# Side-chain replacements in a minibinder for an Asaia barstar family protein

The target is a barstar family protein from Asaia.

Target sequence: MSGIFELGSKEIPNNRESVVYYVPTGISGLEDFFNIFRTLLNFPSYFGFNWNAFDECITDLDWITYYEVWIVFSDTPNISERDLKILNNIMIDAVDHWSRTKEKNLSVVAPHGFLGAGITTK

Starting binder: MSFPEQKIDLMIRYAKEGDKEKLRKEVADFFFGIPEAQELMLELLKNPSEELAEKVINVLAKSPKISRRRTKEIARLFYLKFGIEVEVPQ

A model of the two together, with the target as the first chain:
Amino acid sequence: MSGIFELGSKEIPNNRESVVYYVPTGISGLEDFFNIFRTLLNFPSYFGFNWNAFDECITDLDWITYYEVWIVFSDTPNISERDLKILNNIMIDAVDHWSRTKEKNLSVVAPHGFLGAGITTK
Amino acid sequence: MSFPEQKIDLMIRYAKEGDKEKLRKEVADFFFGIPEAQELMLELLKNPSEELAEKVINVLAKSPKISRRRTKEIARLFYLKFGIEVEVPQ
Repeated sequence: MSGIFELGSKEIPNNRESVVYYVPTGISGLEDFFNIFRTLLNFPSYFGFNWNAFDECITDLDWITYYEVWIVFSDTPNISERDLKILNNIMIDAVDHWSRTKEKNLSVVAPHGFLGAGITTK
Repeated sequence: MSFPEQKIDLMIRYAKEGDKEKLRKEVADFFFGIPEAQELMLELLKNPSEELAEKVINVLAKSPKISRRRTKEIARLFYLKFGIEVEVPQ
């Protein structure tokens, strides 16, 4: 089930059908963020180190063969408030995209308040 | 609204406002590494047409600098924003 989950609120899988990417703590600045994600998720050669390219990669995921993809943030990246808003929008939209298409299952774990984690209305 | 739709809306707004510097920056960023698509997109934004939209999509479909999934999304957005339907070539 695709979604954005508060850190500690959900058991992170350890099975053959899932891959879990643990985002390093202490990311400082946007260039650092893009380099870390490029390496961590093995972004393809078309990645152009900007938000358009990041969005493209996170809604593509074709190079990742696992059906279930987990991205785990243990802290909030230390990037500008403007860039945090962009990241928030991209990740929420990507989770929604995958939940609608059902070609993969994207789950994102984040500290309370980051990406809307722990803030749920029904 | 998806991120690429938001960016295309921004390009349309800058084109309408005549803000050539911001428009060129957004187009260059959106089509990073594909200068032919950048120039064709600038023309399309100025004078939307099926011919220009098809040319943009054909350039994108051949480029290793953009995914096929994103190319298909851009084609969908051309329909949504300009009423122009273009098939992505094999």

Nothing here has been tested at the bench, so all structures and effects on binding are model predictions.

## R70S

The starting binder is the first template. Its R70, in helix 5, forms a salt bridge with the target's D55 and lies against E56. With serine here, the design is a far poorer predicted binder, and the model cannot place it reliably on the target. Serine is short and neutral, so it probably cannot stand in for an arginine reaching into an acidic patch.

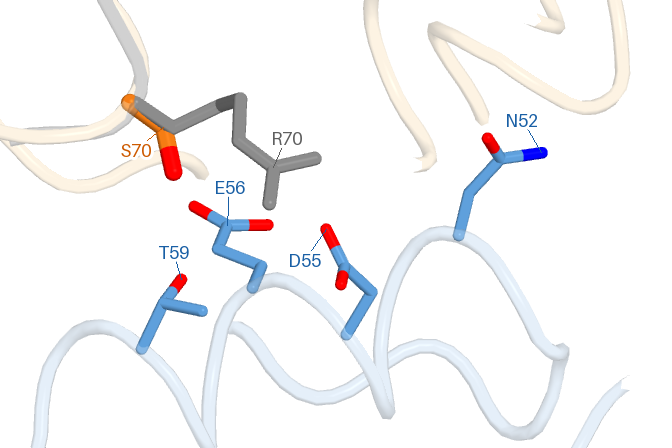
R70S laid onto the template's pose, with the old side chain in gray, the new one in orange and the target's N52, D55, E56 and T59 in blue. Each close-up shows one of several predicted models, with close polar atoms joined by dashes; a bond that most other predictions lack is treated as absent in the text.

## K65E

K65 sits in the binder loop before helix 5 and only grazes the target's Y46. Predicted affinity is much lower with glutamate, and the docking becomes uncertain. So light a contact hardly explains this. Charge is a likelier cause, since the replacement turns a positive residue negative near an acidic target surface.

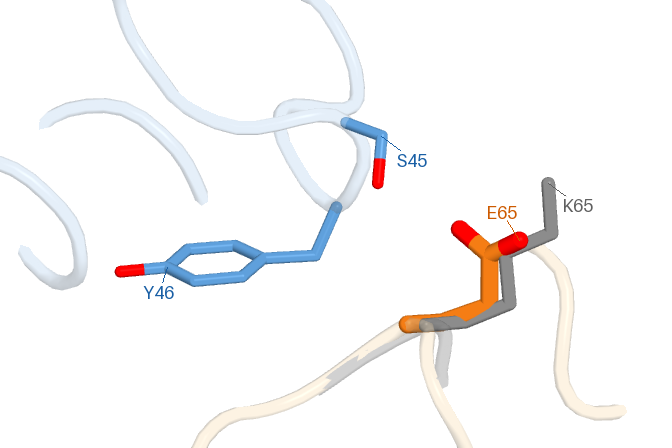
K65E overlaid on the template's pose, near the target's S45 and Y46.

## R70I

This design puts isoleucine in place of the arginine that pairs with the target's D55 and leans on E56. It scores far below the template, with no trustworthy binding arrangement. Isoleucine offers more nonpolar surface than serine, but that appears to be little use beside carboxylates, which favor a positive, hydrogen-bonding partner.

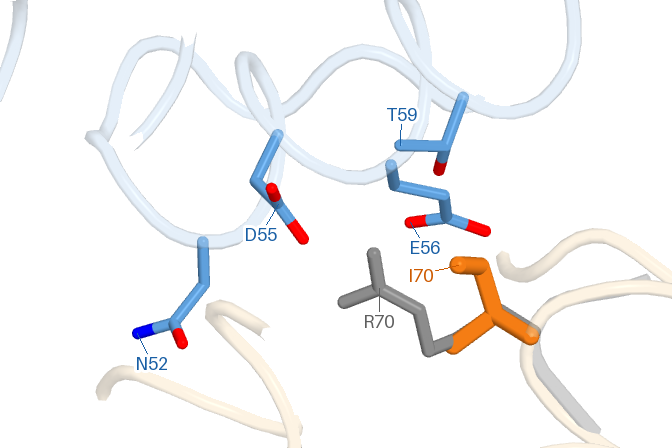
R70I superimposed on the template's pose, with the target's N52, D55, E56 and T59.

## S67Y

The binder's loop residue S67 nestles against the target's Y46 and E56, hydrogen bonding to E56 through both backbone and side chain. The tyrosine design is predicted to bind much more weakly. The model finds no convincing placement for it. Tyrosine keeps a hydroxyl, but at the far end of a large ring that probably cannot fit where serine does.

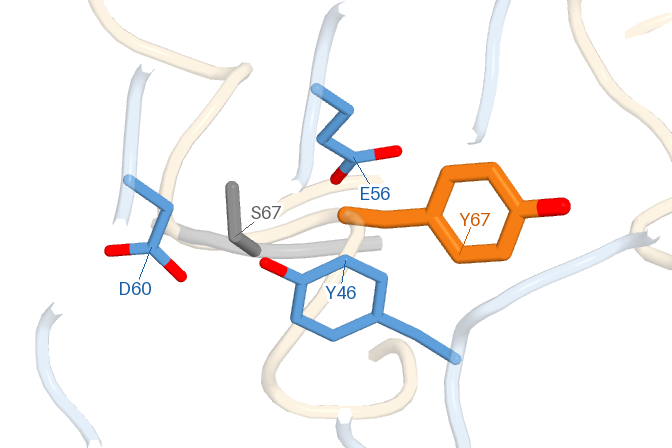
S67Y laid onto the template's pose, beside the target's Y46, E56 and D60.

## I66N

I66, in the same binder loop, makes only light contact with the target's Y46 and E56. Asparagine here gives a poorer predicted binder. The light contacts persist, but the salt bridge from binder R70 to target D55 disappears. Isoleucine may help hold the loop in a shape that positions the next helix.

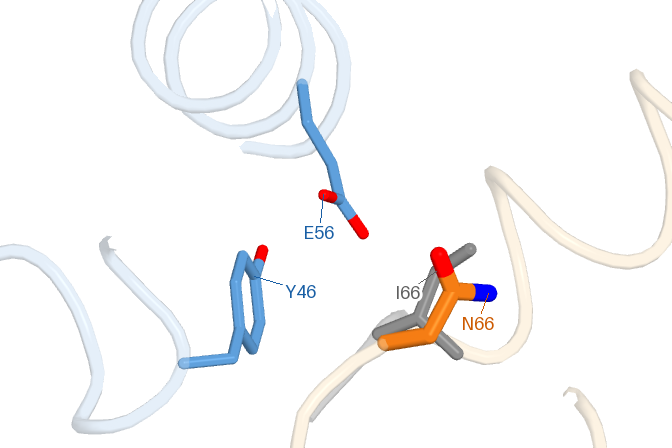
I66N with the target's Y46 and E56.

## D29N

D29, in binder helix 2, hydrogen bonds through its backbone to the target's N50. Predicted affinity is lower with asparagine. N29 merely brushes N50 and N52, and binder S67 loses its close fit against target E56. Asparagine has the same backbone atoms as aspartate, so the effect is presumably indirect, perhaps a small shift in how the binder sits.

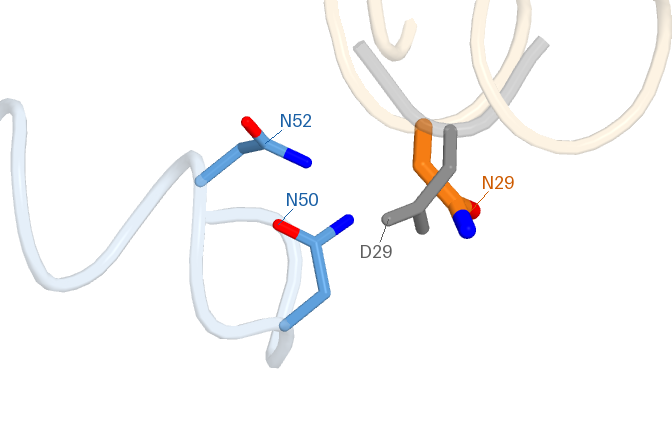
D29N with the target's N50 and N52.

## R70N

Asparagine now replaces binder R70, the partner of the target's D55 and E56. The design scores far below the template, and its position on the target is unreliable. Small, hydrophobic and amide side chains have all fared alike here, which suggests that the site needs arginine's charge, its reach, or both.

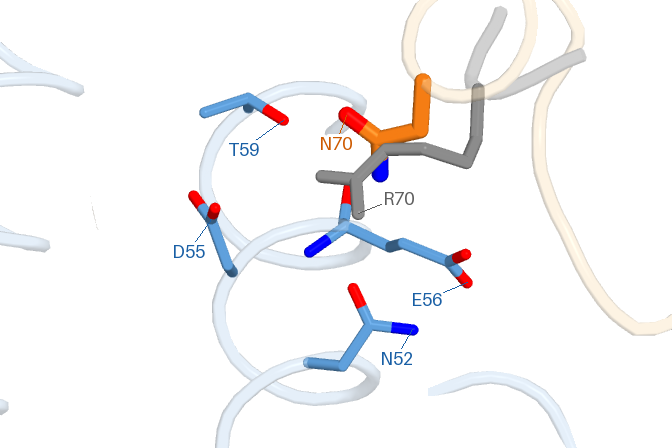
R70N among the target's N52, D55, E56 and T59.

## R69H

R69, in binder helix 5, forms salt bridges with the target's D60, D62 and E103 and a hydrogen bond to the backbone of T59. The histidine design is a better predicted binder and becomes the template.

H69 gives up the salt bridges, hydrogen bonding to T59 and resting against D60. Exposed salt bridges can be worth less than they look, because a flexible arginine must lose both mobility and surrounding water to form them. A compact polar ring may fit here at lower cost.

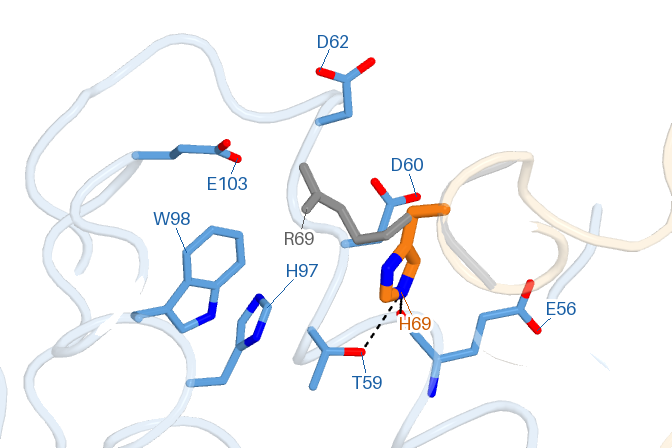
R69H with the target's E56, T59, D60, D62, H97, W98 and E103.

## S67R

On the R69H template, arginine replaces the serine that touches the target's Y46 and hydrogen bonds to E56. Predicted affinity is much lower, and no dependable complex emerges. A positive charge might seem ideal beside E56, but as with tyrosine, the side chain is probably too large for this close approach.

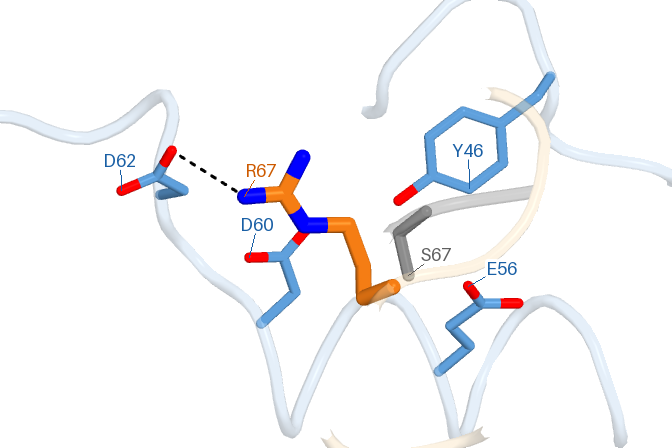
S67R beside the target's Y46, E56, D60 and D62.

## H69Y

Binder H69, which hydrogen bonds to the target's T59 and contacts D60, is replaced by tyrosine. This design is predicted to bind far more weakly, and the model is unsure where it docks. Having a ring is apparently not enough. Tyrosine is longer than histidine and stiffer than arginine, so it may neither reach T59 in the same way nor bend aside.

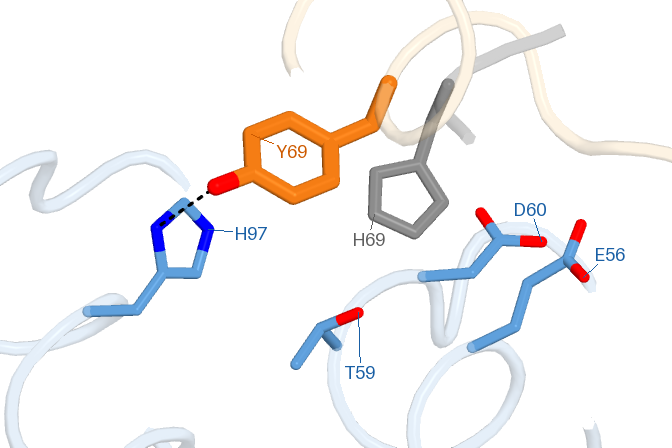
H69Y with the target's E56, T59, D60 and H97.

## F30Q

F30, in binder helix 2, lies against the target's N52. Glutamine makes the design a much poorer predicted binder. Q30 only skims N52. Although two amides could in principle hydrogen bond, the phenyl ring probably offers a better surface to rest against, and it may also support the binder's own fold.

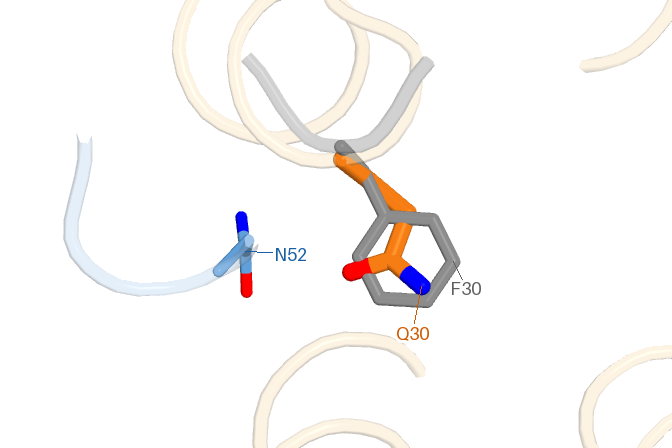
F30Q with the target's N52.

## S2Y

S2, near the binder's N terminus, has a glancing contact with the target's D93. The tyrosine design scores far below the template and has no well-defined binding mode. Serine's slight contact does not account for that. One possibility is that the added bulk disturbs neighboring binder F3, which sits against the target's W51, N52, D55, I86 and I90.

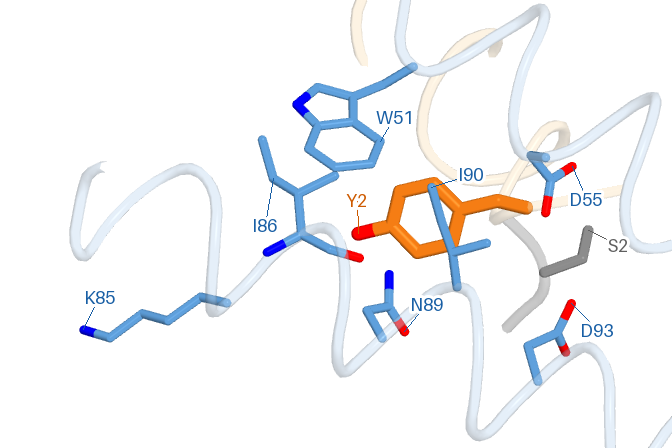
S2Y laid onto the template's pose, with the target's W51, D55, K85, I86, N89, I90 and D93.

## F32L

F32, in the loop after binder helix 2, rests on the target's G48. With leucine, the design is predicted to bind more tightly, so the template now carries both R69H and F32L.

L32 still covers G48, while binder K7 loses its contact with target N52. These contacts do not explain the gain. Glycine leaves the target backbone exposed, and a smaller hydrophobic side chain may settle against it more comfortably.

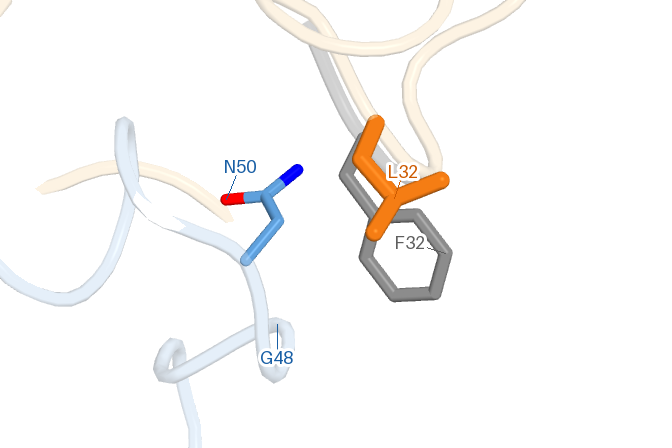
F32L with the target's G48 and N50.

## A28N

A28, in binder helix 2, has no consistent contact with the target. Predicted affinity is essentially unchanged with asparagine, and the template keeps alanine. N28 does not engage the target either, which likely explains the tolerance.

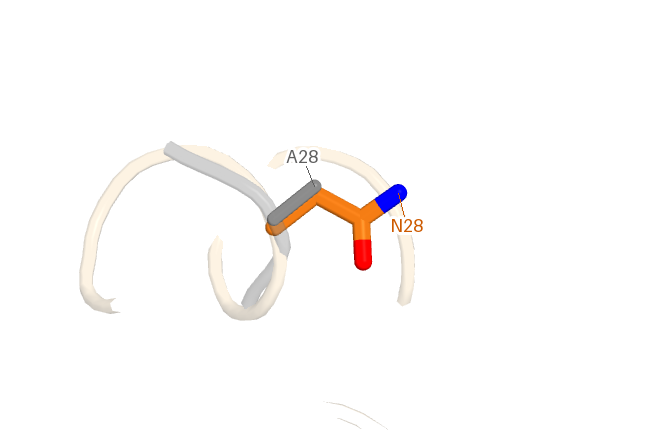
A28N, with no target residue near enough to draw.

## L60A

L60, in binder helix 4, also makes no lasting contact with the target. The alanine design is a far poorer predicted binder, and its docking cannot be trusted. No lost target contact at this position explains the result. Leucine may brace the binder's helices, so trimming it could loosen the scaffold that presents the binding residues.

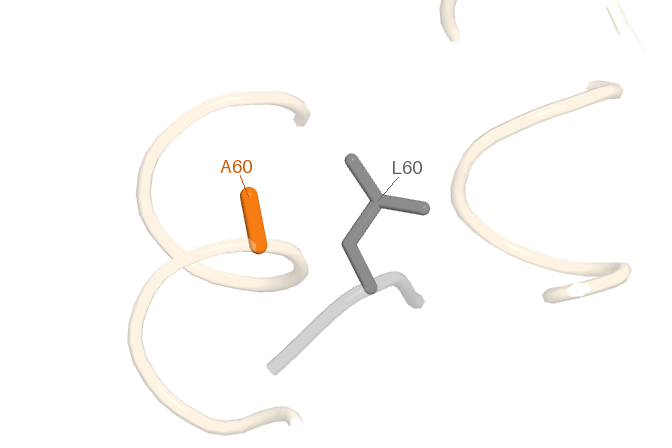
L60A, with no target residue close enough to show.

## P64K

The binder's loop residue P64 lightly touches the target's Y46. With lysine, the design scores about level with the template, and the replacement is not kept. K64 makes the same faint contact. Neither proline's rigidity nor an added positive charge seems to matter much at this edge of the interface.

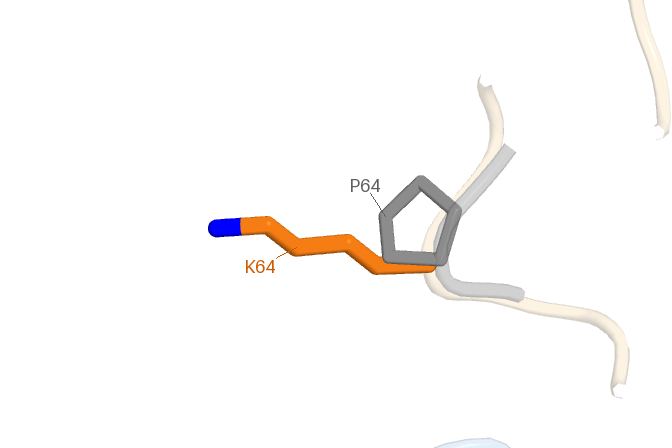
P64K, with no target residue within drawing range.

## K65R

Arginine replaces binder K65, which grazes the target's Y46. The design is predicted to bind about as tightly as the template, so lysine stays. R65 brushes both S45 and Y46. Taken with K65E, this suggests that charge matters more here than the exact shape of the side chain.

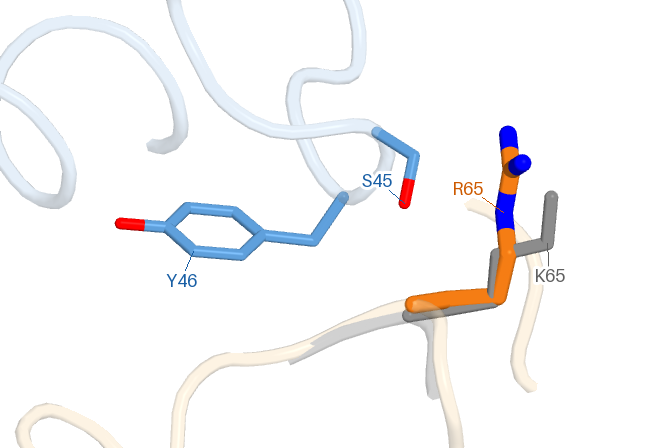
K65R with the target's S45 and Y46.

## S67T

Threonine adds just a methyl group to binder S67, which fits against the target's Y46 and hydrogen bonds to E56. Predicted affinity is much lower. T67 keeps the same contacts, including the backbone and side-chain hydrogen bonds, so they offer no explanation. The branch may strain the loop or crowd its surroundings, in keeping with the results for tyrosine and arginine.

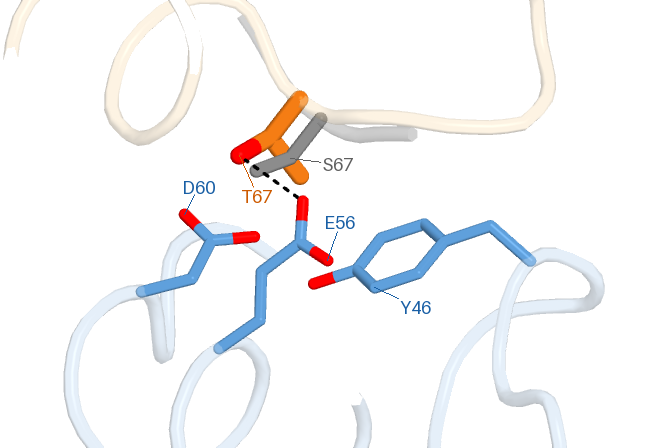
S67T with the target's Y46, E56 and D60.

## F30I

In the current template, binder F30 touches the target's N52 only lightly. The isoleucine design is predicted to bind more weakly and is not kept.

I30 sits more closely against N52 and hydrogen bonds to it through the backbone. Binder R70 also gains a hydrogen bond to N52, but binder F3 loses its contact with target I86. The local gains may come at the cost of a poorer fit elsewhere. Alongside F30Q, this suggests that hydrophobic character helps and the aromatic ring suits the position best.

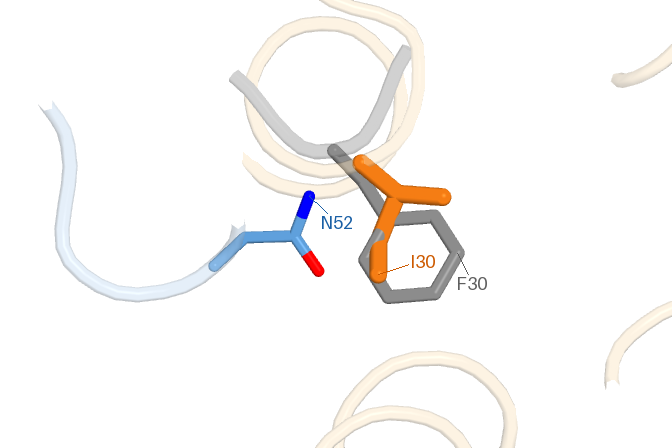
F30I with the target's N52.

## The resulting binder

The best design carries R69H and F32L. It is a far better predicted binder than the starting sequence, and its interface is modelled with confidence.

Final sequence: MSFPEQKIDLMIRYAKEGDKEKLRKEVADFFLGIPEAQELMLELLKNPSEELAEKVINVLAKSPKISRHRTKEIARLFYLKFGIEVEVPQ

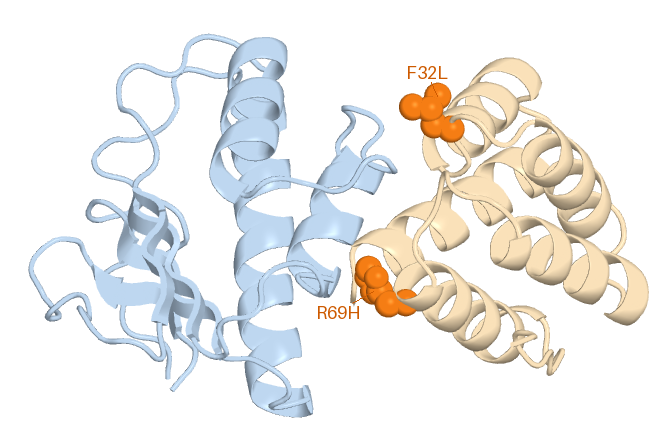
The final complex, with the target in pale blue, the binder in pale orange and the changed side chains, L32 and H69, as orange spheres.

## What this target wants from a binder

The predictions favor a close, specific fit to the target's acidic helical stretch from D55 to D60. Binder position 70 calls for arginine, which forms a salt bridge with D55, lies against E56 and, in the final model, hydrogen bonds to the backbone of N52. Position 67 calls for serine, small enough to tuck against Y46 while hydrogen bonding to E56. At position 69, histidine against T59 and D60 is preferred to arginine and to tyrosine.

Nearby, the models favor leucine at binder position 32 over the target's G48, aspartate at 29 with its backbone bonded to N50, and phenylalanine at 30 beside N52. Binder F3 fills a largely hydrophobic patch formed by the target's W51, N52, D55, I86 and I90. It was never replaced, so its importance is inferred from its contacts.

The predictions argue against a negative charge at binder position 65, anything larger than serine at 67, a bulky ring at 2 and short neutral side chains at 70. They also favor keeping the binder's hydrophobic L60 and I66, which probably support the interface while contacting the target little or not at all. Positions 28 and 64 look more forgiving, though each was tried with only one replacement.